The target is a DUF1801 domain-containing protein from a Chloroflexota bacterium.

Target sequence: MSDPVGEAVGDLAVELAEAIEGVASSLDPRPSRGSSDGATVWSIGGSPIASLFAASASFRVGPEIGAAARNTPDAAASPLGRDWVAFSPPRLDGHALDRLVAWFGAAYRRAR

The binder is a 112-residue nanobody, starting from: EVQLVESGGGLVQAGGSLRLSCVASGIDVGSYYLAWYRQPPGNERDWVATIFREYIKYADSVKGRFTVSRDNAKNTLYLQMNSLEPEDTATYYCWDPFYDIWGQGTLVTVSS

The site is mostly helical. Target Val23, Leu27, Leu97, Val101 and Ala102 offer a nonpolar surface, with charges at Asp98 and Arg109. Numbering is sequential along each chain rather than following an antibody scheme. All structures, and the effect of every swap, are inferred from computation, not measured. Each mutant is built on the template, meaning the best design so far.

## Mutant 1: positions 33, 57 and 97

Swapping binder Tyr33 to Phe, Lys57 to Asn and Pro97 to Val gives a far weaker predicted binder. In the template, Tyr33 hydrogen-bonds to target Asp98, Lys57 rests on target Gly94, and Pro97 lies against target Val101 and Ala102. The mutant cannot be placed reliably, and this comparison singles out no one swap.

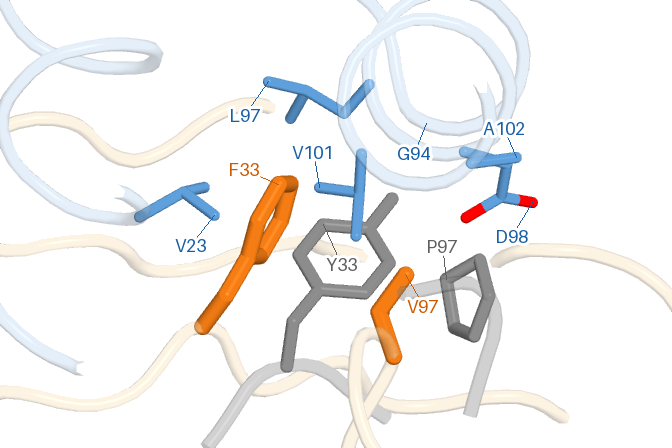
Tyr33 to Phe and Pro97 to Val, with old side chains gray, new ones orange, and target residues including Asp98 and Val101 blue. In every panel, a dashed line is a polar contact in that particular model; the discussion ignores those that don't recur across predictions.

## Mutant 2: position 52

When Phe52 to Leu is introduced in CDR2, the modelled complex is weaker and its geometry uncertain. The ring covers target Gly22 and Val23, and leucine, though also nonpolar, probably fits that surface less well.

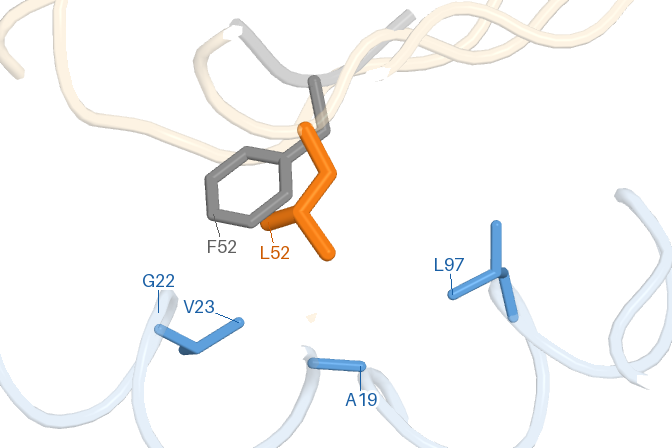
Phe52 to Leu, with target Gly22, Val23 and Leu97.

## Mutant 3: position 57

The takeaway for Lys57 to Asn alone is that predicted binding deteriorates sharply. This CDR2 swap is enough to leave the binder without a dependable placement. Lysine's contact with target Gly94 does not explain so large an effect.

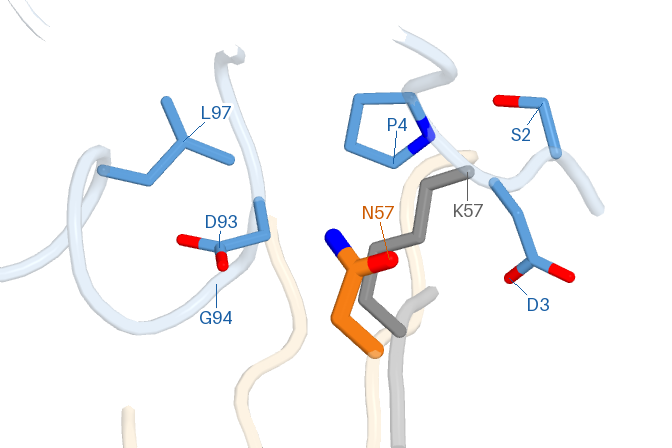
Lys57 to Asn, with target Asp93, Gly94 and Leu97.

## Mutant 4: positions 97 and 98

If CDR3 takes Pro97 to Ile and Phe98 to Trp, the nanobody is expected to bind far less strongly. The template's Phe98 nestles among target Val23, Leu27, Val101, Phe104, Gly105 and Tyr108, while its backbone hydrogen-bonds to target Arg109. Both replacements are bulkier and may crowd the site, though no trustworthy structure emerges to show it.

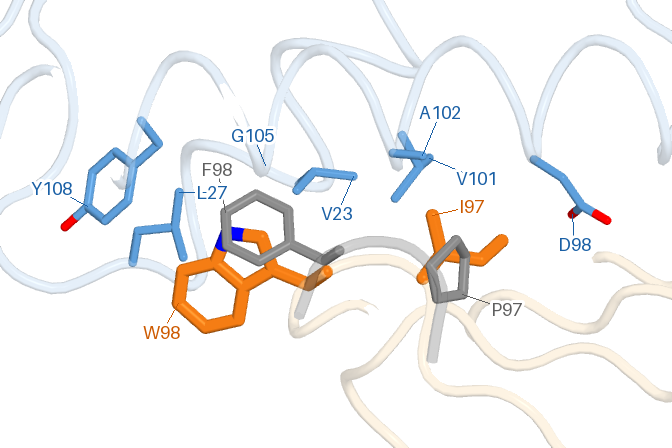
Pro97 to Ile and Phe98 to Trp, overlaid on the template's pose, with target Leu27, Val101 and Ala102.

## Mutant 5: position 32

The Tyr32 to Gln swap in CDR1 seems to help predicted binding greatly. Tyrosine only grazes target Ser26, glutamine makes no consistent contact, and binder Trp95 loses its packing against target Asp98. These contacts do not account for the gain. Gln32 joins the template.

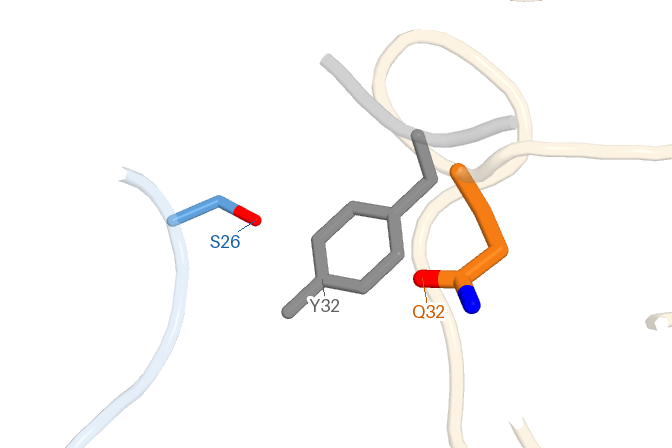
Tyr32 to Gln, with target Ser26.

## Mutant 6: positions 55, 95 and 100

With Tyr55 to Arg, Trp95 to Ile and Asp100 to Asn, affinity is estimated to be far below the template's. In CDR2, Arg55 gives up target Leu97 and merely brushes target Glu18. In CDR3, Ile95 loses target Ala102, and Asn100 loses a faint contact with target Arg109. Binder Tyr37 and Lys57 gain contacts, but these may not make up for the missing aromatic rings.

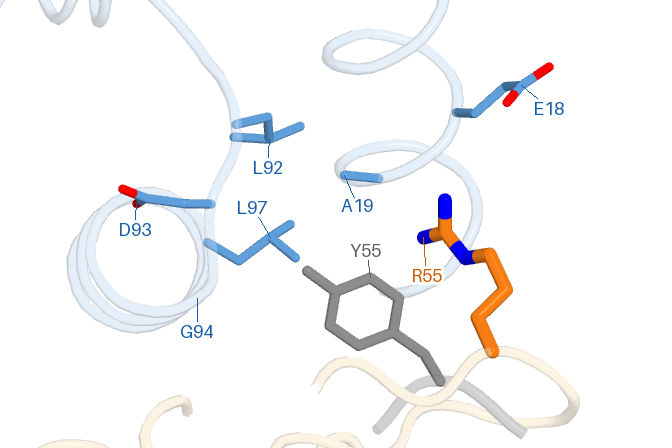
Tyr55 to Arg, with target Glu18 and Leu97.

## Mutant 7: position 98

As a variant of the template, Phe98 to Tyr is a far weaker predicted binder, with no settled position on the target. The only addition is a hydroxyl, which the largely nonpolar pocket around target Val23, Leu27 and Val101 probably accommodates poorly.

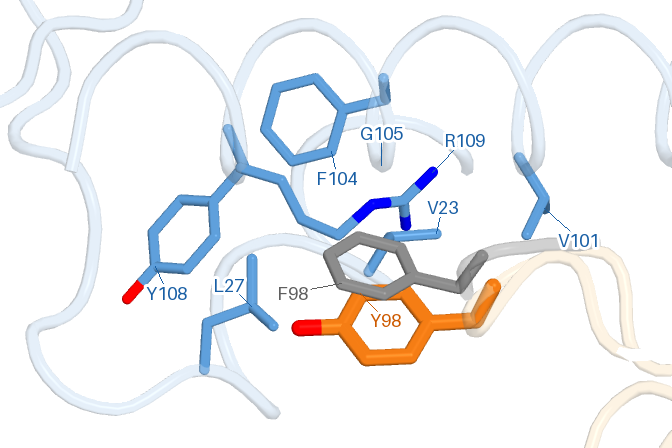
Phe98 to Tyr, with target Val23, Leu27 and Tyr108.

## Mutant 8: position 97

When Pro97 to Arg is introduced, the modelled complex is much weaker and poorly defined. Compact proline suits target Val101 and Ala102 and may stiffen CDR3. A long, charged, flexible side chain would offer neither advantage.

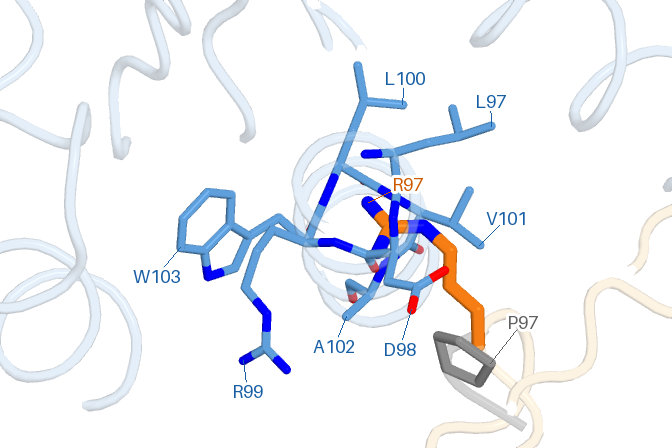
Pro97 to Arg, overlaid on the template's pose, with target Asp98, Val101 and Ala102.

## Mutant 9: position 98

For Phe98 to His, the takeaway is that computed binding deteriorates greatly. No reliable arrangement replaces phenylalanine's contacts in the target pocket. Histidine is smaller and more polar, so, taken with the tyrosine result, aromaticity alone appears insufficient here.

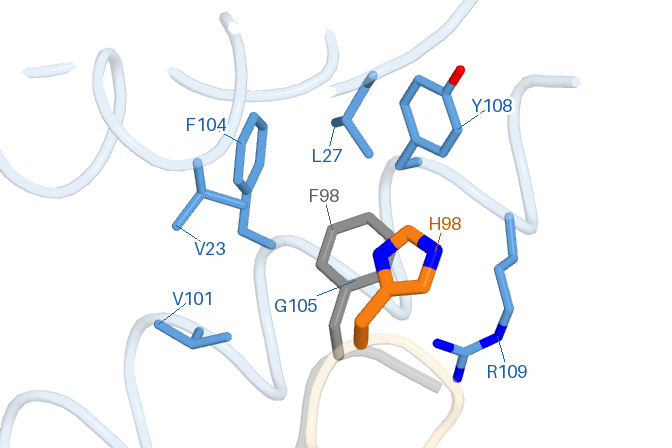
Phe98 to His, overlaid on the template's pose, with target Leu27, Val101 and Tyr108.

## Mutant 10: positions 53 and 99

If the binder takes Arg53 to Gln and Tyr99 to Arg, it is expected to bind less strongly. Gln53 loses arginine's light contacts with target Gly22, Ser25 and Ser26, while binder position 99 skims target Arg109 before and after. Repulsion between the two arginines is plausible, but neither swap is isolated.

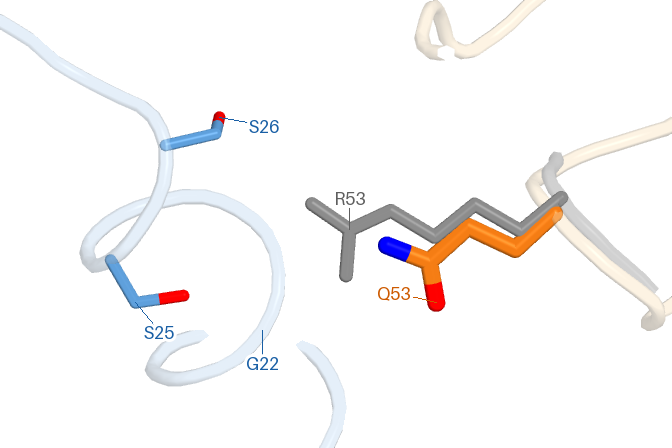
Arg53 to Gln, with target Gly22, Ser25 and Ser26.

## Mutant 11: positions 52, 97 and 98

Combining Phe52 to Asn, Pro97 to Ile and Phe98 to Leu seems to hurt predicted binding badly. The original residues together cover target Val23, Leu27, Val101 and Ala102. The new contacts are uncertain, but removing two rings and the proline probably spoils this nonpolar fit.

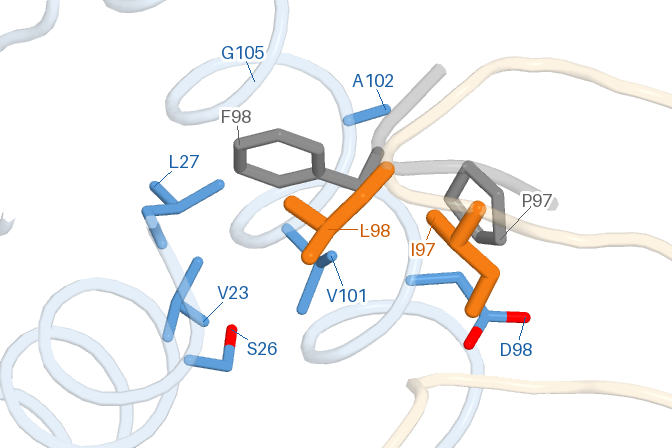
Pro97 to Ile and Phe98 to Leu, with target Leu27, Val101 and Ala102.

## Mutant 12: positions 33, 53 and 55

With Tyr33 to Gly, Arg53 to Gln and Tyr55 to Ile, estimated affinity is higher than the template's. Gly33 gives up hydrogen bonds to target Asp98 and packing against target Leu97, Asp98 and Val101. Ile55 also leaves target Leu97, while Gln53 hydrogen-bonds to the backbone of target Gly22.

Elsewhere, binder Tyr37, Thr50 and Phe52 gain packing against target Asp98, Gly94 and Ala19, respectively. Removing bulk may let these neighbours settle closer. All three swaps are carried forward.

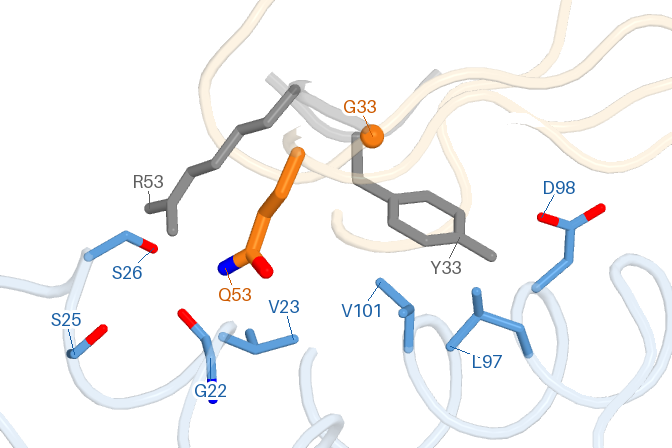
Tyr33 to Gly and Arg53 to Gln, with target Gly22, Leu97 and Asp98.

## Mutant 13: positions 32 and 57

Swapping Gln32 to Leu and Lys57 to Asp gives a stronger predicted binder. Leu32 keeps glancing contacts with target Ser26, Leu27 and Val101, and adds Val23. Lys57 hydrogen-bonds to the target backbone at Leu92, whereas Asp57 does so at Gly94 and no longer leans on target Asp93. Either leucine's nonpolar character or the new hydrogen bond could contribute. Both swaps enter the template.

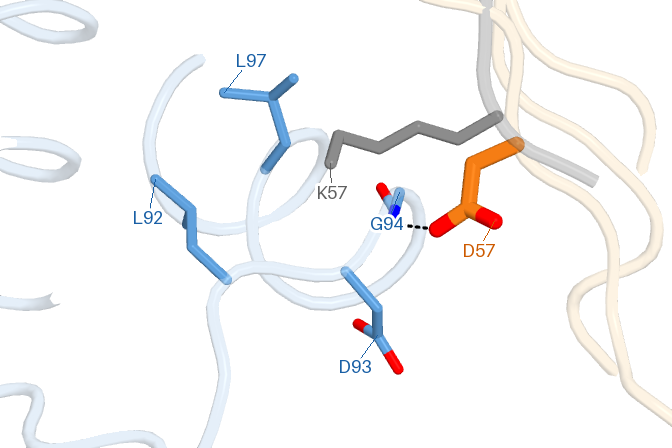
Lys57 to Asp, with target Leu92, Asp93 and Gly94.

## Mutant 14: positions 52 and 100

When Phe52 to Trp and Asp100 to Glu are introduced, the modelled complex is far weaker. Trp52 meets the same target residues that phenylalanine now does, Val23, Leu97 and Val101, and Glu100 turns a faint contact with target Arg109 into a salt bridge. The larger ring may fit awkwardly, but the contacts leave the loss unexplained.

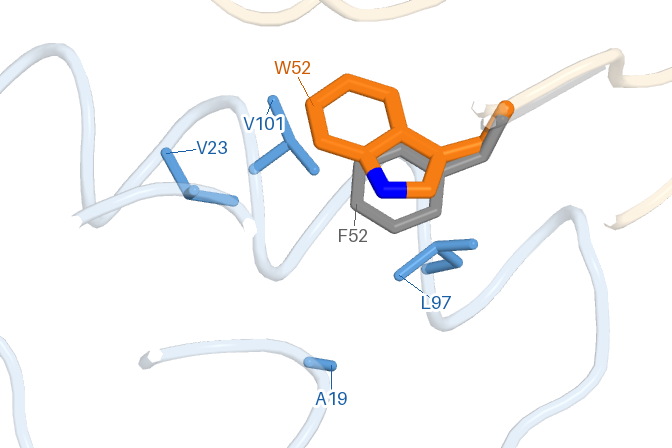
Phe52 to Trp, with target Val23, Leu97 and Val101.

## Mutant 15: positions 32 and 98

The takeaway for Leu32 to Phe with Phe98 to Leu is that predicted binding deteriorates. Phe32 presses against target Ser26. Leu98 keeps target Leu27, Val101 and the backbone bond to Arg109, but loses Val23, Gly105 and Tyr108, suggesting an underfilled pocket. Binder Asp57 also approaches the like charge of target Asp93.

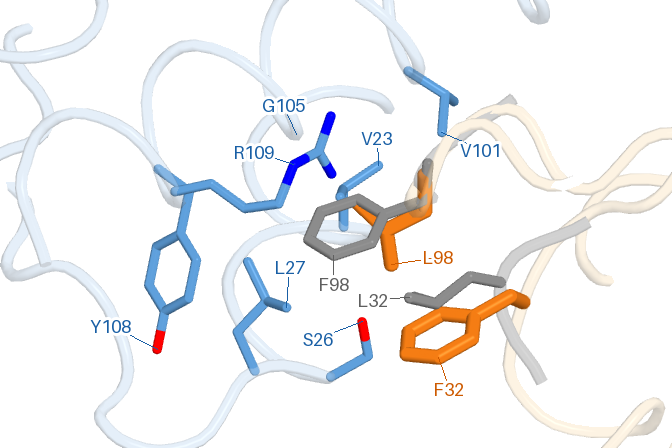
Leu32 to Phe and Phe98 to Leu, with target Ser26, Leu27 and Tyr108.

## Mutant 16: positions 32, 50 and 57

Given Leu32 to Gln, Thr50 to Asp and Asp57 to Asn, the nanobody is expected to bind much less strongly. Gln32 gains a hydrogen bond to target Ser26, but Asn57 loses the one to target Gly94, and binder Phe52 leaves target Val23. In CDR2, Asp50 forfeits threonine's hydrogen bonds to target Gly94 and Asp98 and puts a negative charge beside the latter, a likely penalty.

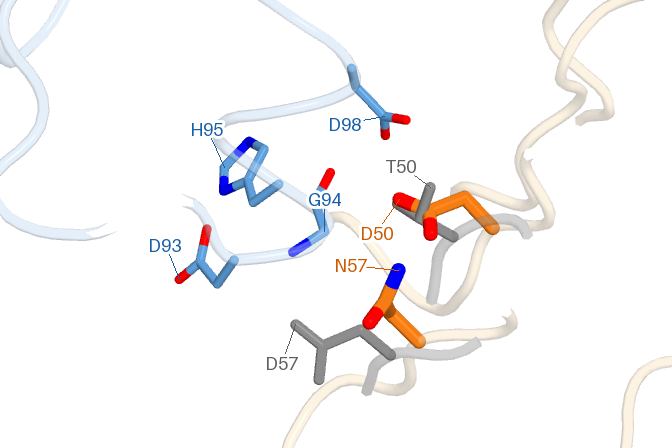
Thr50 to Asp and Asp57 to Asn, with target Gly94 and Asp98.

## Mutant 17: position 95

The Trp95 to Arg swap seems to hurt computed binding severely. Arginine forms a salt bridge with target Asp98 but abandons target Ala102. Binder Thr50 loses its hold on target Asp98, and binder Tyr37 leaves target His95. The charge pair apparently cannot repay this disruption.

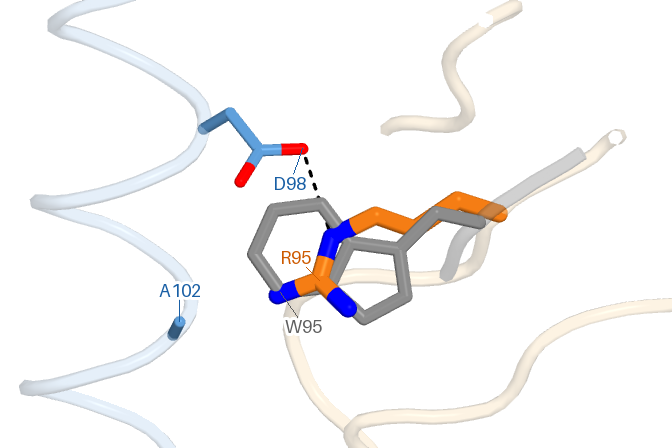
Trp95 to Arg, with target Asp98 and Ala102.

## Mutant 18: positions 35, 99 and 100

With Ala35 to Ser, Tyr99 to Asp and Asp100 to Ser, estimated affinity is lower than the template's. In CDR1, Ser35 turns a light touch on target Asp98 into a hydrogen bond, while binder positions 99 and 100 still graze target Arg109. Binder Ile55 gains target Leu97, but Tyr37 and Thr50 lose packing against target His95 and Asp98, respectively, and Asp57 nears target Asp93. These costs may outweigh the gains.

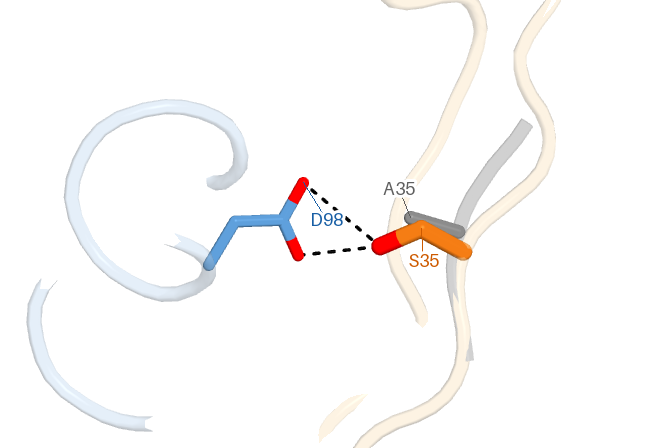
Ala35 to Ser, with target Asp98.

## What the target wants

The best design is mutant 13, predicted to bind far better than the start. Its net swaps are Tyr32 to Leu, Tyr33 to Gly, Arg53 to Gln, Tyr55 to Ile and Lys57 to Asp.

Final sequence: EVQLVESGGGLVQAGGSLRLSCVASGIDVGSLGLAWYRQPPGNERDWVATIFQEIIDYADSVKGRFTVSRDNAKNTLYLQMNSLEPEDTATYYCWDPFYDIWGQGTLVTVSS

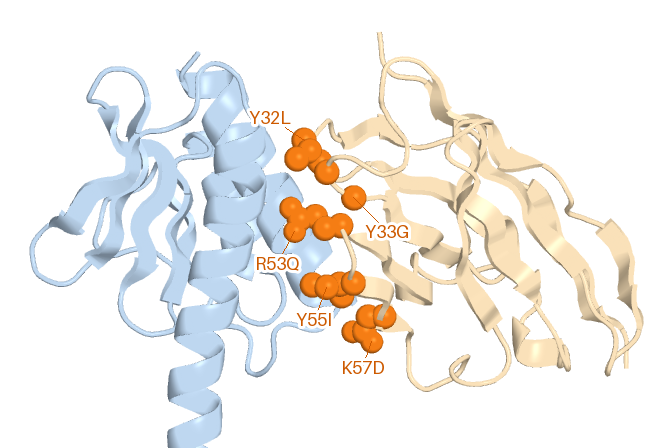
The final complex, with the target pale blue, the binder pale orange and side chains that differ from the start as orange spheres.

The predictions favor closely fitting nonpolar side chains: binder Phe98 in the pocket between target Val23, Leu27, Val101, Gly105 and Tyr108, binder Phe52 over target Val23, Leu97 and Val101, and binder Pro97 and Trp95 against target Ala102 and Asp98. They also favor neutral hydrogen-bond donors for target Asp98, supplied by binder Tyr37 and Thr50. Binder Thr50 and Asp57 engage the backbone of target Gly94, while framework Trp47 covers target Gly94 and His95.

At binder position 32, glutamine or leucine appears preferable to tyrosine, and smaller residues at 33 and 55 do well in combination with Gln53. The predictions discourage resizing the binder's Phe52 or Phe98, adding polarity at its position 98, placing arginine at 95 or 97 or asparagine at 57, and probably putting an acid at 50. They do not favor a new salt bridge or hydrogen bond that comes at the expense of established packing.